The target was an acylphosphatase from a Gemmatimonadota bacterium: MSQGASAPETRRAFRVVGRVQGVGFRWWAFRHARELGLHGTVRNARDGSVELQVAGPPEAVERFRALMAAGPPGANVRGVEDLGAPDRPLPPTFEIVG

The starting binder was a nanobody (VHH): QVQLVESGGGLVQAGDSLRLSCAASGLVSSIALAGWFRQAPGREREFVASISSGGSTDYGTDSVKGRFAISRDNAKNTMYLQMNSLKPEDTAVYYCAALVRTSSGLLAEYWGQGTQVTVSS

This is the structural model for those sequences.
Amino acid sequence: MSQGASAPETRRAFRVVGRVQGVGFRWWAFRHARELGLHGTVRNARDGSVELQVAGPPEAVERFRALMAAGPPGANVRGVEDLGAPDRPLPPTFEIVG
Amino acid sequence: QVQLVESGGGLVQAGDSLRLSCAASGLVSSIALAGWFRQAPGREREFVASISSGGSTDYGTDSVKGRFAISRDNAKNTMYLQMNSLKPEDTAVYYCAALVRTSSGLLAEYWGQGTQVTVSS
């Protein structure tokens, strides 16, 4: 008998700091989130960081974090800050929100 | 179902300007992110510029950002790349790309066929 509930998901927020805006980071994030089956959001923050919120299988979230730490060509990622779990539900798809 | 069509490429002299256009047609609910990539012979495709539905822009390098400006007309589902002070290093095929939300509600990535830009010294 299959239980119809969705598999448990890990939900995480990250702040990516460095030279990370103006380098196509949001497109990079979308492509990798799609490849990994993640949903959530990405935006350019006013302080120059890129903020991400993702949900999905724990191993996919960890792989996504590693990809964000690398960044697209032209980026210089100084760090990825783990902000814990988002307080609000995430969209069912991966969205670019700012 | 969605088609992106570029126009405005050509042969110009160093220092000249060109304006590229990219029109989207088909089953488009919205365009979350629209942009340009370029590929010079023997090189990997590189990101040039993008613009979100809210108008937030990205550029691939500082030298591009100072010379190129991306814009969009949401009513026409068209985006533009204004390229000023062109250099021979800008010679490439320029591809329009977009992350489009279709009627299914999912984002998908679409690409145009490309337009050649050649900048002679």

The site combined a helical stretch of the target, bearing R26, W27 and F30, with a loop around G22 and a strand carrying E95 and I96. The nanobody met it with all three of its variable loops (CDRs) and part of its framework. Residues are numbered sequentially along each chain, and every mutation was in the binder. All structures, and all gains, losses and ties, were computed rather than measured.

## Mutant 1: L99->V

In CDR3, L99 lay against the target's W27 and F30. With L99->V, predicted binding improved, and the mutant became the running best.

V99 kept both aromatic partners and also met target I96, while some packing by binder S50 and D58 was lost. The shorter, branched side chain probably fitted this hydrophobic patch more neatly.

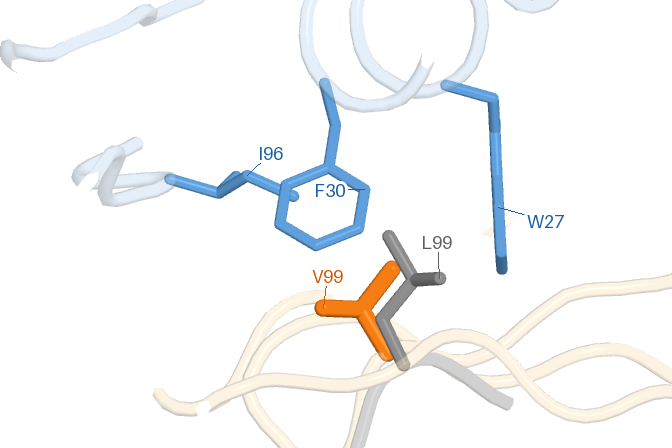
L99->V beside target W27, F30 and I96, with the old side chain gray, the new one orange and target residues blue. Only one of the repeated predictions is pictured each time, with dashes for its possible hydrogen bonds; the description keeps to bonds found in a majority of the models.

## Mutant 2: G35->L + Y59->F

G35 in CDR1 grazed target W27, and Y59 in CDR2 grazed target G22. When both mutations were put into the binder, predicted affinity fell sharply.

L35 packed against W27 and F59 remained peripheral, but binder F47, A97 and L107 lost packing against target G22, W27 and F30, respectively. A leucine where there had been no side chain may have crowded the interface, though neither mutation was tested alone.

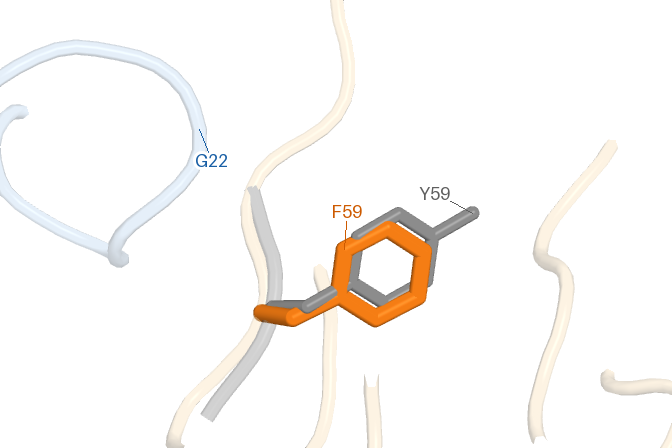
Y59->F near target G22, with the old binder laid onto the new pose.

## Mutant 3: S50->K + A108->F

S50 in CDR2 hydrogen-bonded to target R26, while A108 in CDR3 only brushed target F30 and R34. Modelled binding with S50->K + A108->F worsened greatly.

No reliable pose emerged. A long, positive lysine beside the target's arginine was a plausible cause, but the phenylalanine could also have contributed.

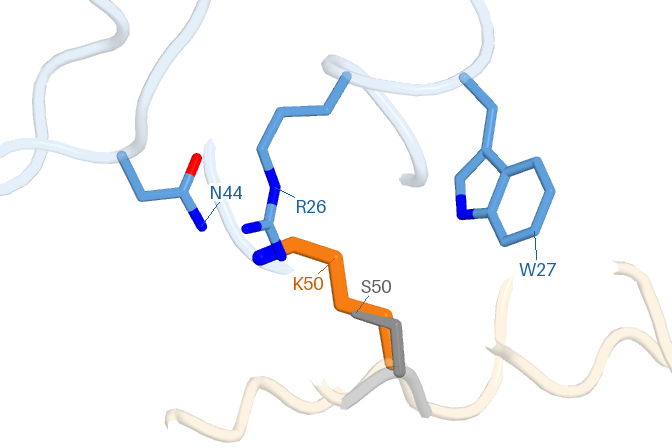
S50->K near target R26, W27 and N44, with the mutant laid onto the earlier design's pose.

## Mutant 4: A34->Y

The binder's A34, in CDR1, made only glancing contact with target W27. The A34->Y form was predicted to perform worse than the running best.

Tyrosine came no closer to a useful contact. Binder S50 and D58 gained interactions, while F47 lost its packing on target G22 and V23. The large ring may have disturbed the nanobody's own packing.

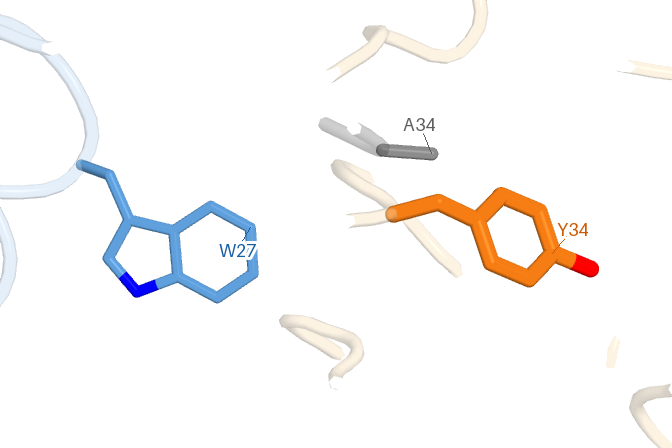
A34->Y near target W27.

## Mutant 5: L33->D + A97->R

L33 in CDR1 packed against target R26, W27 and I96, and A97 in CDR3 also rested on W27. With L33->D + A97->R, predicted binding weakened severely.

The complex could not be modelled with confidence. Both mutations put charges into the nonpolar surroundings of the tryptophan, where shedding water would probably be costly.

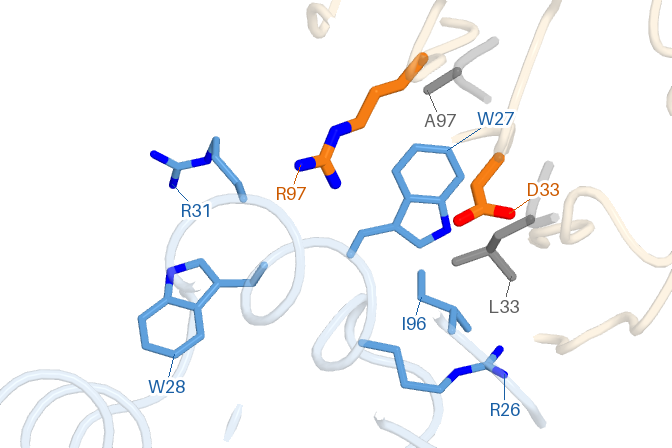
L33->D + A97->R with target R26, W27, W28, R31 and I96.

## Mutant 6: R101->K

R101 in CDR3 formed a salt bridge with target E95. When lysine took its place, computed affinity fell.

K101 kept the positive charge but found no stable partner on the target. Arginine's longer reach and broad guanidinium group, which can engage both oxygens of a carboxylate, probably mattered as well as its charge.

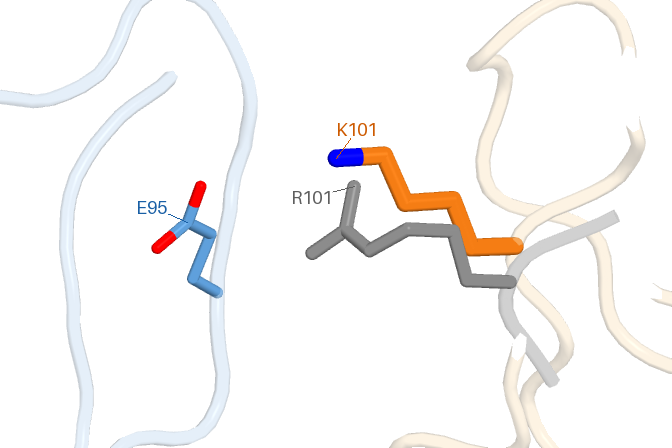
R101->K near target E95.

## Mutant 7: S50->Q + L107->W

S50 held its hydrogen bond to target R26, and L107 in CDR3 lay against target F30 and E95. Predicted binding with S50->Q + L107->W became much worse.

Q50 packed on target W27 in place of that bond, and W107 traded the leucine's partners for target R34. Binder F47 and D58 also lost their hold on target G22. Either larger side chain may have pushed the surfaces out of register.

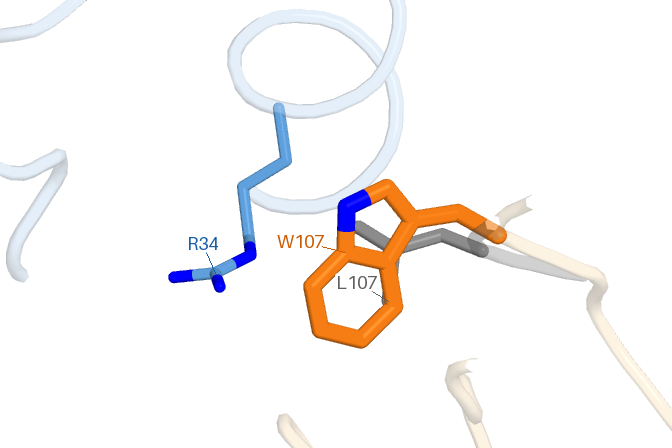
L107->W beside target R34, with the old binder laid onto the new pose.

## Mutant 8: D58->F

D58 in CDR2 formed a salt bridge with target R26 and hydrogen bonds to target N44 and the backbone of G22. Against the target, the D58->F form was predicted to perform far worse than the running best.

The pose shifted, and F58 settled against target I96, V97 and G98. A phenyl ring could replace none of the carboxylate's polar bonds, which had probably helped to position the nanobody.

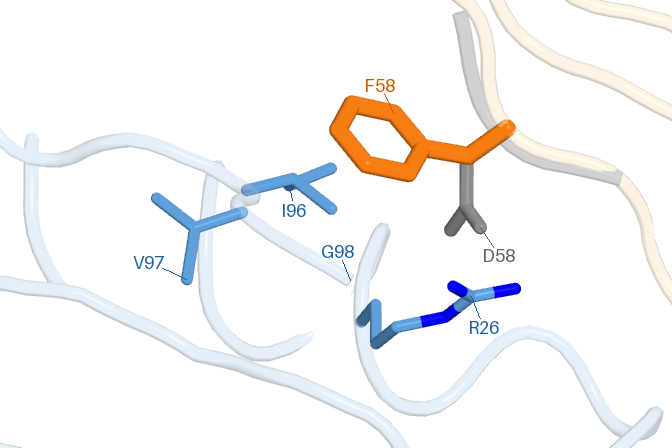
D58->F with target R26, I96, V97 and G98, the old binder laid onto the new pose.

## Mutant 9: D58->L + A97->P

This mutant altered D58, the partner of target G22, R26 and N44, together with A97, which lay on target W27. With D58->L + A97->P, modelled binding weakened drastically.

No dependable pose was found. Leucine, like phenylalanine, could not make the aspartate's bonds, and proline may also have strained the backbone at the base of CDR3.

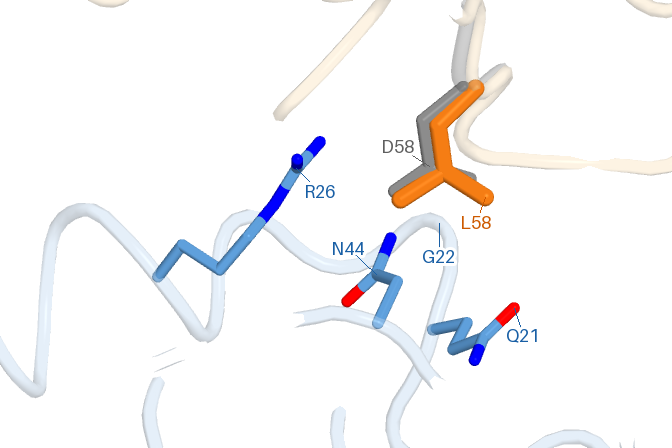
D58->L near target Q21, G22, R26 and N44, with the mutant laid onto the earlier design's pose.

## Mutant 10: A34->S + S52->N

Binder A34 skimmed target W27, and S52 in CDR2 skimmed target R26. When A34->S + S52->N was introduced, predicted affinity dropped steeply.

S34 still only grazed W27, and N52 lay loosely near target G98. These contacts did not explain so large a loss.

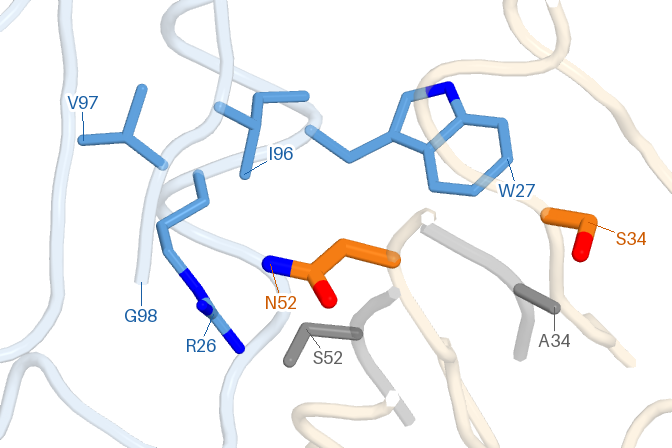
A34->S + S52->N with target R26, W27, I96, V97 and G98.

## Mutant 11: L106->P + E109->L

In CDR3, L106 had no lasting contact with the target, while E109 packed on target W27 and formed a salt bridge with target R31. Predicted binding with L106->P + E109->L improved greatly, and this mutant became the running best.

P106 met target T93, and L109 gave up the salt bridge but covered both W27 and F30. Binder F47 now packed on W27, binder S50 hydrogen-bonded to it, and the backbone of binder L107 bonded to target R34. Leucine probably suited the aromatic surface better than a carboxylate, and proline may have steadied the loop, but their shares could not be separated.

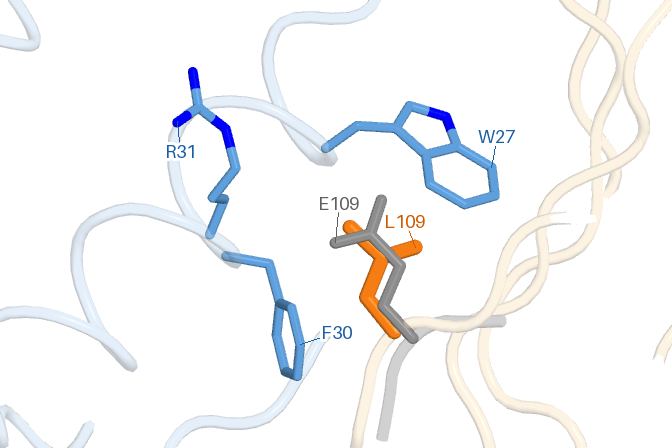
E109->L beside target W27, F30 and R31.

## Mutant 12: R101->N + L107->R

R101 paired with target E95, while L107 packed on target F30 and E95 and bonded through its backbone to target R34. The R101->N + L107->R form was predicted to perform much worse than the running best.

N101 had no persistent contact, and R107 retained only the packing on E95. The relocated arginine did not restore that salt bridge, and losing the cover over F30 probably added to the cost.

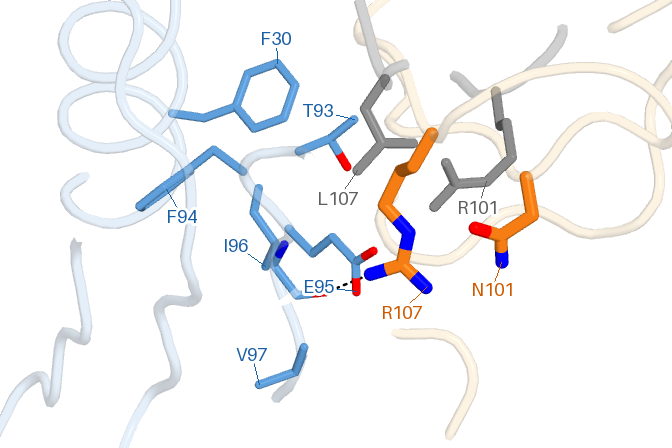
R101->N + L107->R with target F30, T93, F94, E95, I96 and V97.

## Mutant 13: A108->Y

A108 sat at the fringe of target F30 and R34. With A108->Y, predicted binding held about steady, and the running best was retained.

Y108 packed against R34. The position evidently had room for a ring, but the added contact, perhaps because it lay at the rim, brought no clear benefit.

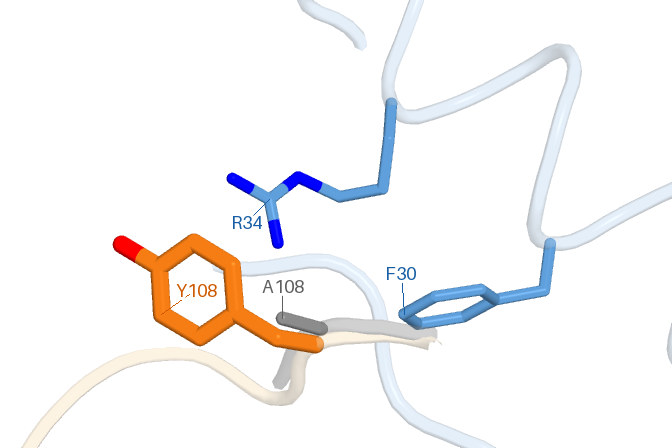
A108->Y beside target F30 and R34.

## Mutant 14: L33->F + S52->R

L33 nestled against target R26, W27 and I96, and S52 lay just within reach of R26. When L33->F + S52->R was put into the binder, computed affinity fell a long way.

F33 kept the same partners, and R52 reached the target's V97 backbone and G98. However, binder S50 lost its bond to W27, V99 its packing on I96, and R101 its salt bridge to target E95. The extra bulk seemed to win new contacts at the expense of more useful ones.

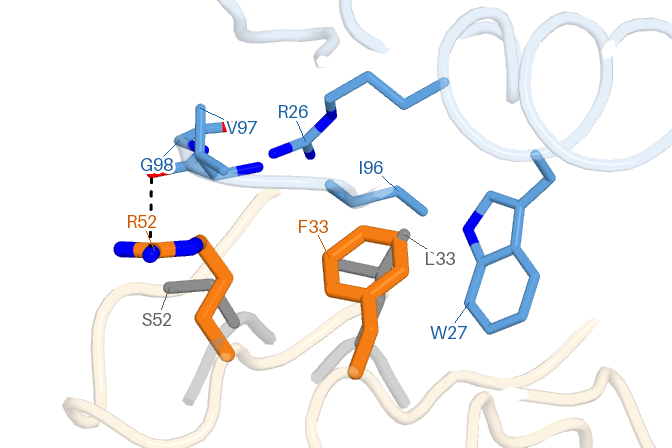
L33->F + S52->R with target R26, W27, I96, V97 and G98.

## Mutant 15: S50->K + A108->G

S50 now hydrogen-bonded to target W27, and A108 still only brushed target F30 and R34. Modelled binding with S50->K + A108->G deteriorated sharply.

The mutant had no trustworthy pose. S50->K had now given this result with both a large and a tiny residue at position 108, which cast suspicion on the lysine without isolating it.

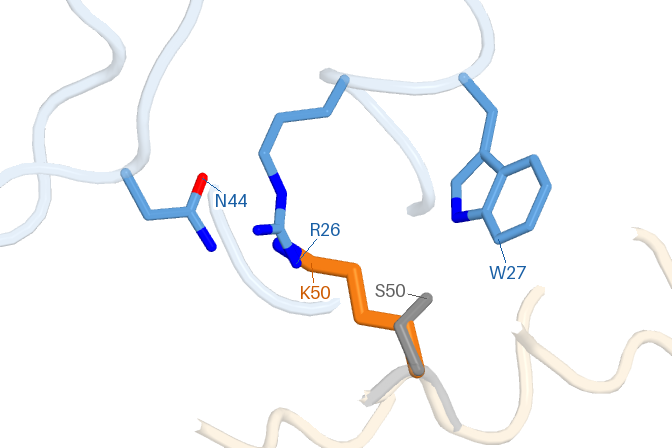
S50->K near target R26, W27 and N44, with the mutant laid onto the earlier design's pose.

## Mutant 16: A34->S + A108->P

Both binder alanines made only light contact, A34 with target W27 and A108 with target F30 and R34. The A34->S + A108->P form was predicted to fare far worse than the running best.

Its placement on the target was uncertain. Proline may have distorted CDR3, but A34->S had also featured in an earlier large loss, so either could have been responsible.

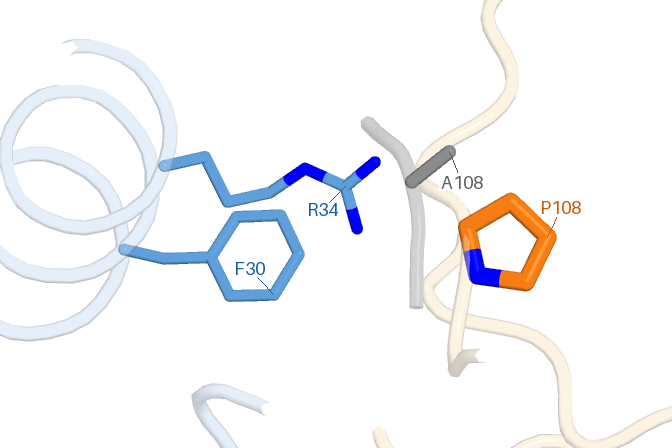
A108->P near target F30 and R34.

## Mutant 17: Y59->F + L107->N

Y59 lay at the edge of target G22, while L107 contacted target F30, E95 and R34. With Y59->F + L107->N, predicted binding weakened.

F59 remained marginal. N107 kept F30 and the backbone bond to R34 but lost E95, and binder S50 switched from target W27 to R26. A polar amide was probably a poorer cover for this surface, though the missing tyrosine hydroxyl may also have mattered.

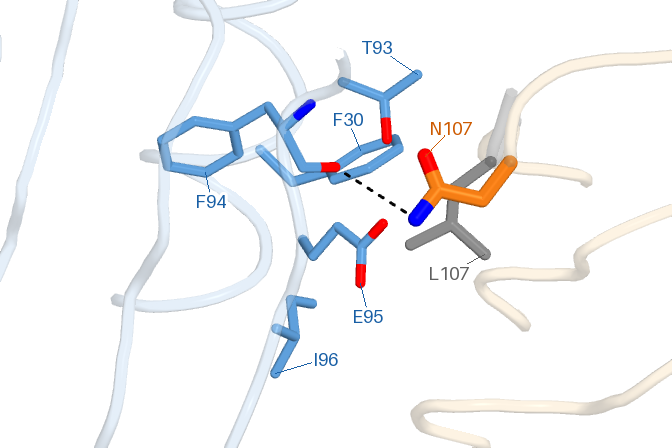
L107->N with target F30, T93, F94, E95 and I96.

## Mutant 18: D58->E + A108->Y

In the running best, D58 hydrogen-bonded to target N44 and the G22 backbone but no longer bridged to R26, and A108 grazed target F30 and R34. When D58->E + A108->Y was introduced, predicted affinity rose, giving a new running best.

E58 kept both hydrogen bonds, packed on G22 and restored the salt bridge with R26, while Y108 leaned on R34. Because A108->Y alone had been neutral in the same background, the gain probably came from the glutamate, whose extra methylene could carry the same charge farther.

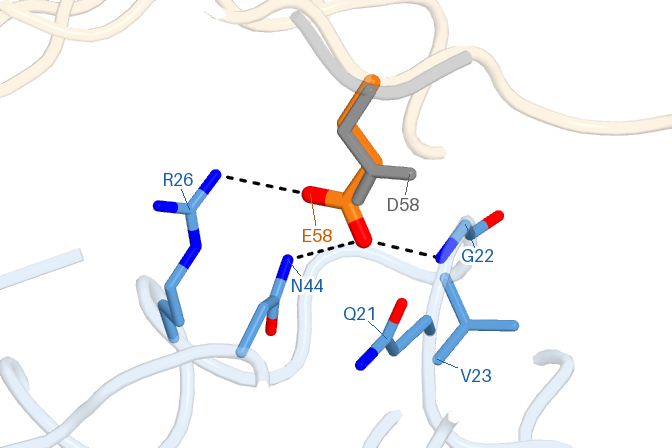
D58->E with target Q21, G22, V23, R26 and N44.

## Mutant 19: R101->Y

R101 still formed its salt bridge with target E95. Predicted binding with R101->Y worsened greatly.

Y101 hardly reached E95, binder P106 lost target T93, and binder S50 exchanged target W27 for R26. As with lysine and asparagine, the salt bridge disappeared, suggesting that arginine helped to anchor this side of CDR3.

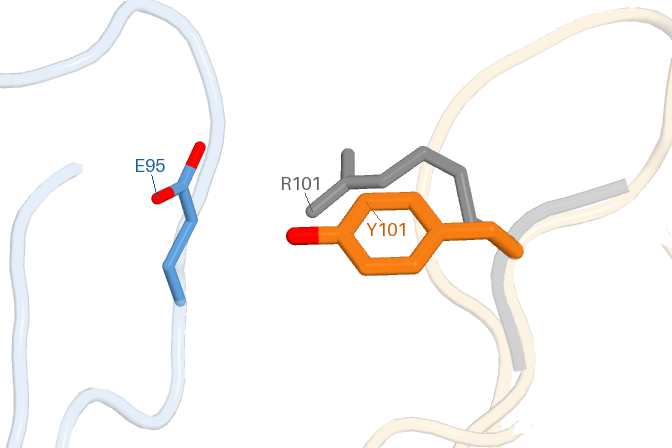
R101->Y near target E95.

## What the target favored

The best design overall was mutant 18, which carried D58->E + L99->V + L106->P + A108->Y + E109->L. It had a confidently modelled interface and was predicted to bind far better than the starting nanobody.

Its sequence was: QVQLVESGGGLVQAGDSLRLSCAASGLVSSIALAGWFRQAPGREREFVASISSGGSTEYGTDSVKGRFAISRDNAKNTMYLQMNSLKPEDTAVYYCAAVVRTSSGPLYLYWGQGTQVTVSS

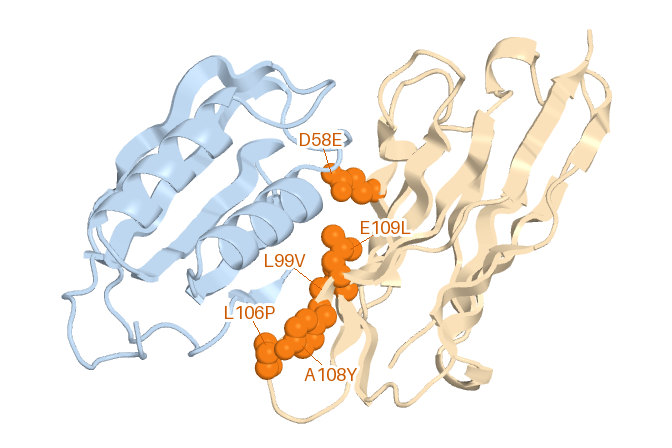
The whole final complex, with the target pale blue, the binder pale orange and the side chains that differ from the start as orange spheres.

The predictions favored a close-fitting, largely nonpolar cradle for target W27 and F30. Binder L33, F37, F47, A97, V99 and L109 surrounded the tryptophan, small S50 hydrogen-bonded to it, and V99, L107 and L109 covered the phenylalanine. Compact aliphatic side chains suited positions 99, 107 and 109.

On either side, the predictions favored specific charged partners. Binder position 58 called for a carboxylate, preferably glutamate, facing target G22, R26 and N44. Position 101 called for arginine opposite target E95, and even lysine fell short. Proline at binder position 106 accompanied the largest gain, while position 108 accepted alanine or tyrosine.

The predictions argued against a hydrophobic residue at binder position 58, any tested replacement of R101, and tyrosine at 34. On the weaker evidence of paired mutations, they also discouraged charges at 33, 50 or 97, extra bulk at 33, 35, 50 or 52, serine at 34, and polar or oversized residues at 107. New contacts were seldom enough when they displaced the packing around target W27 or the polar anchors beside it.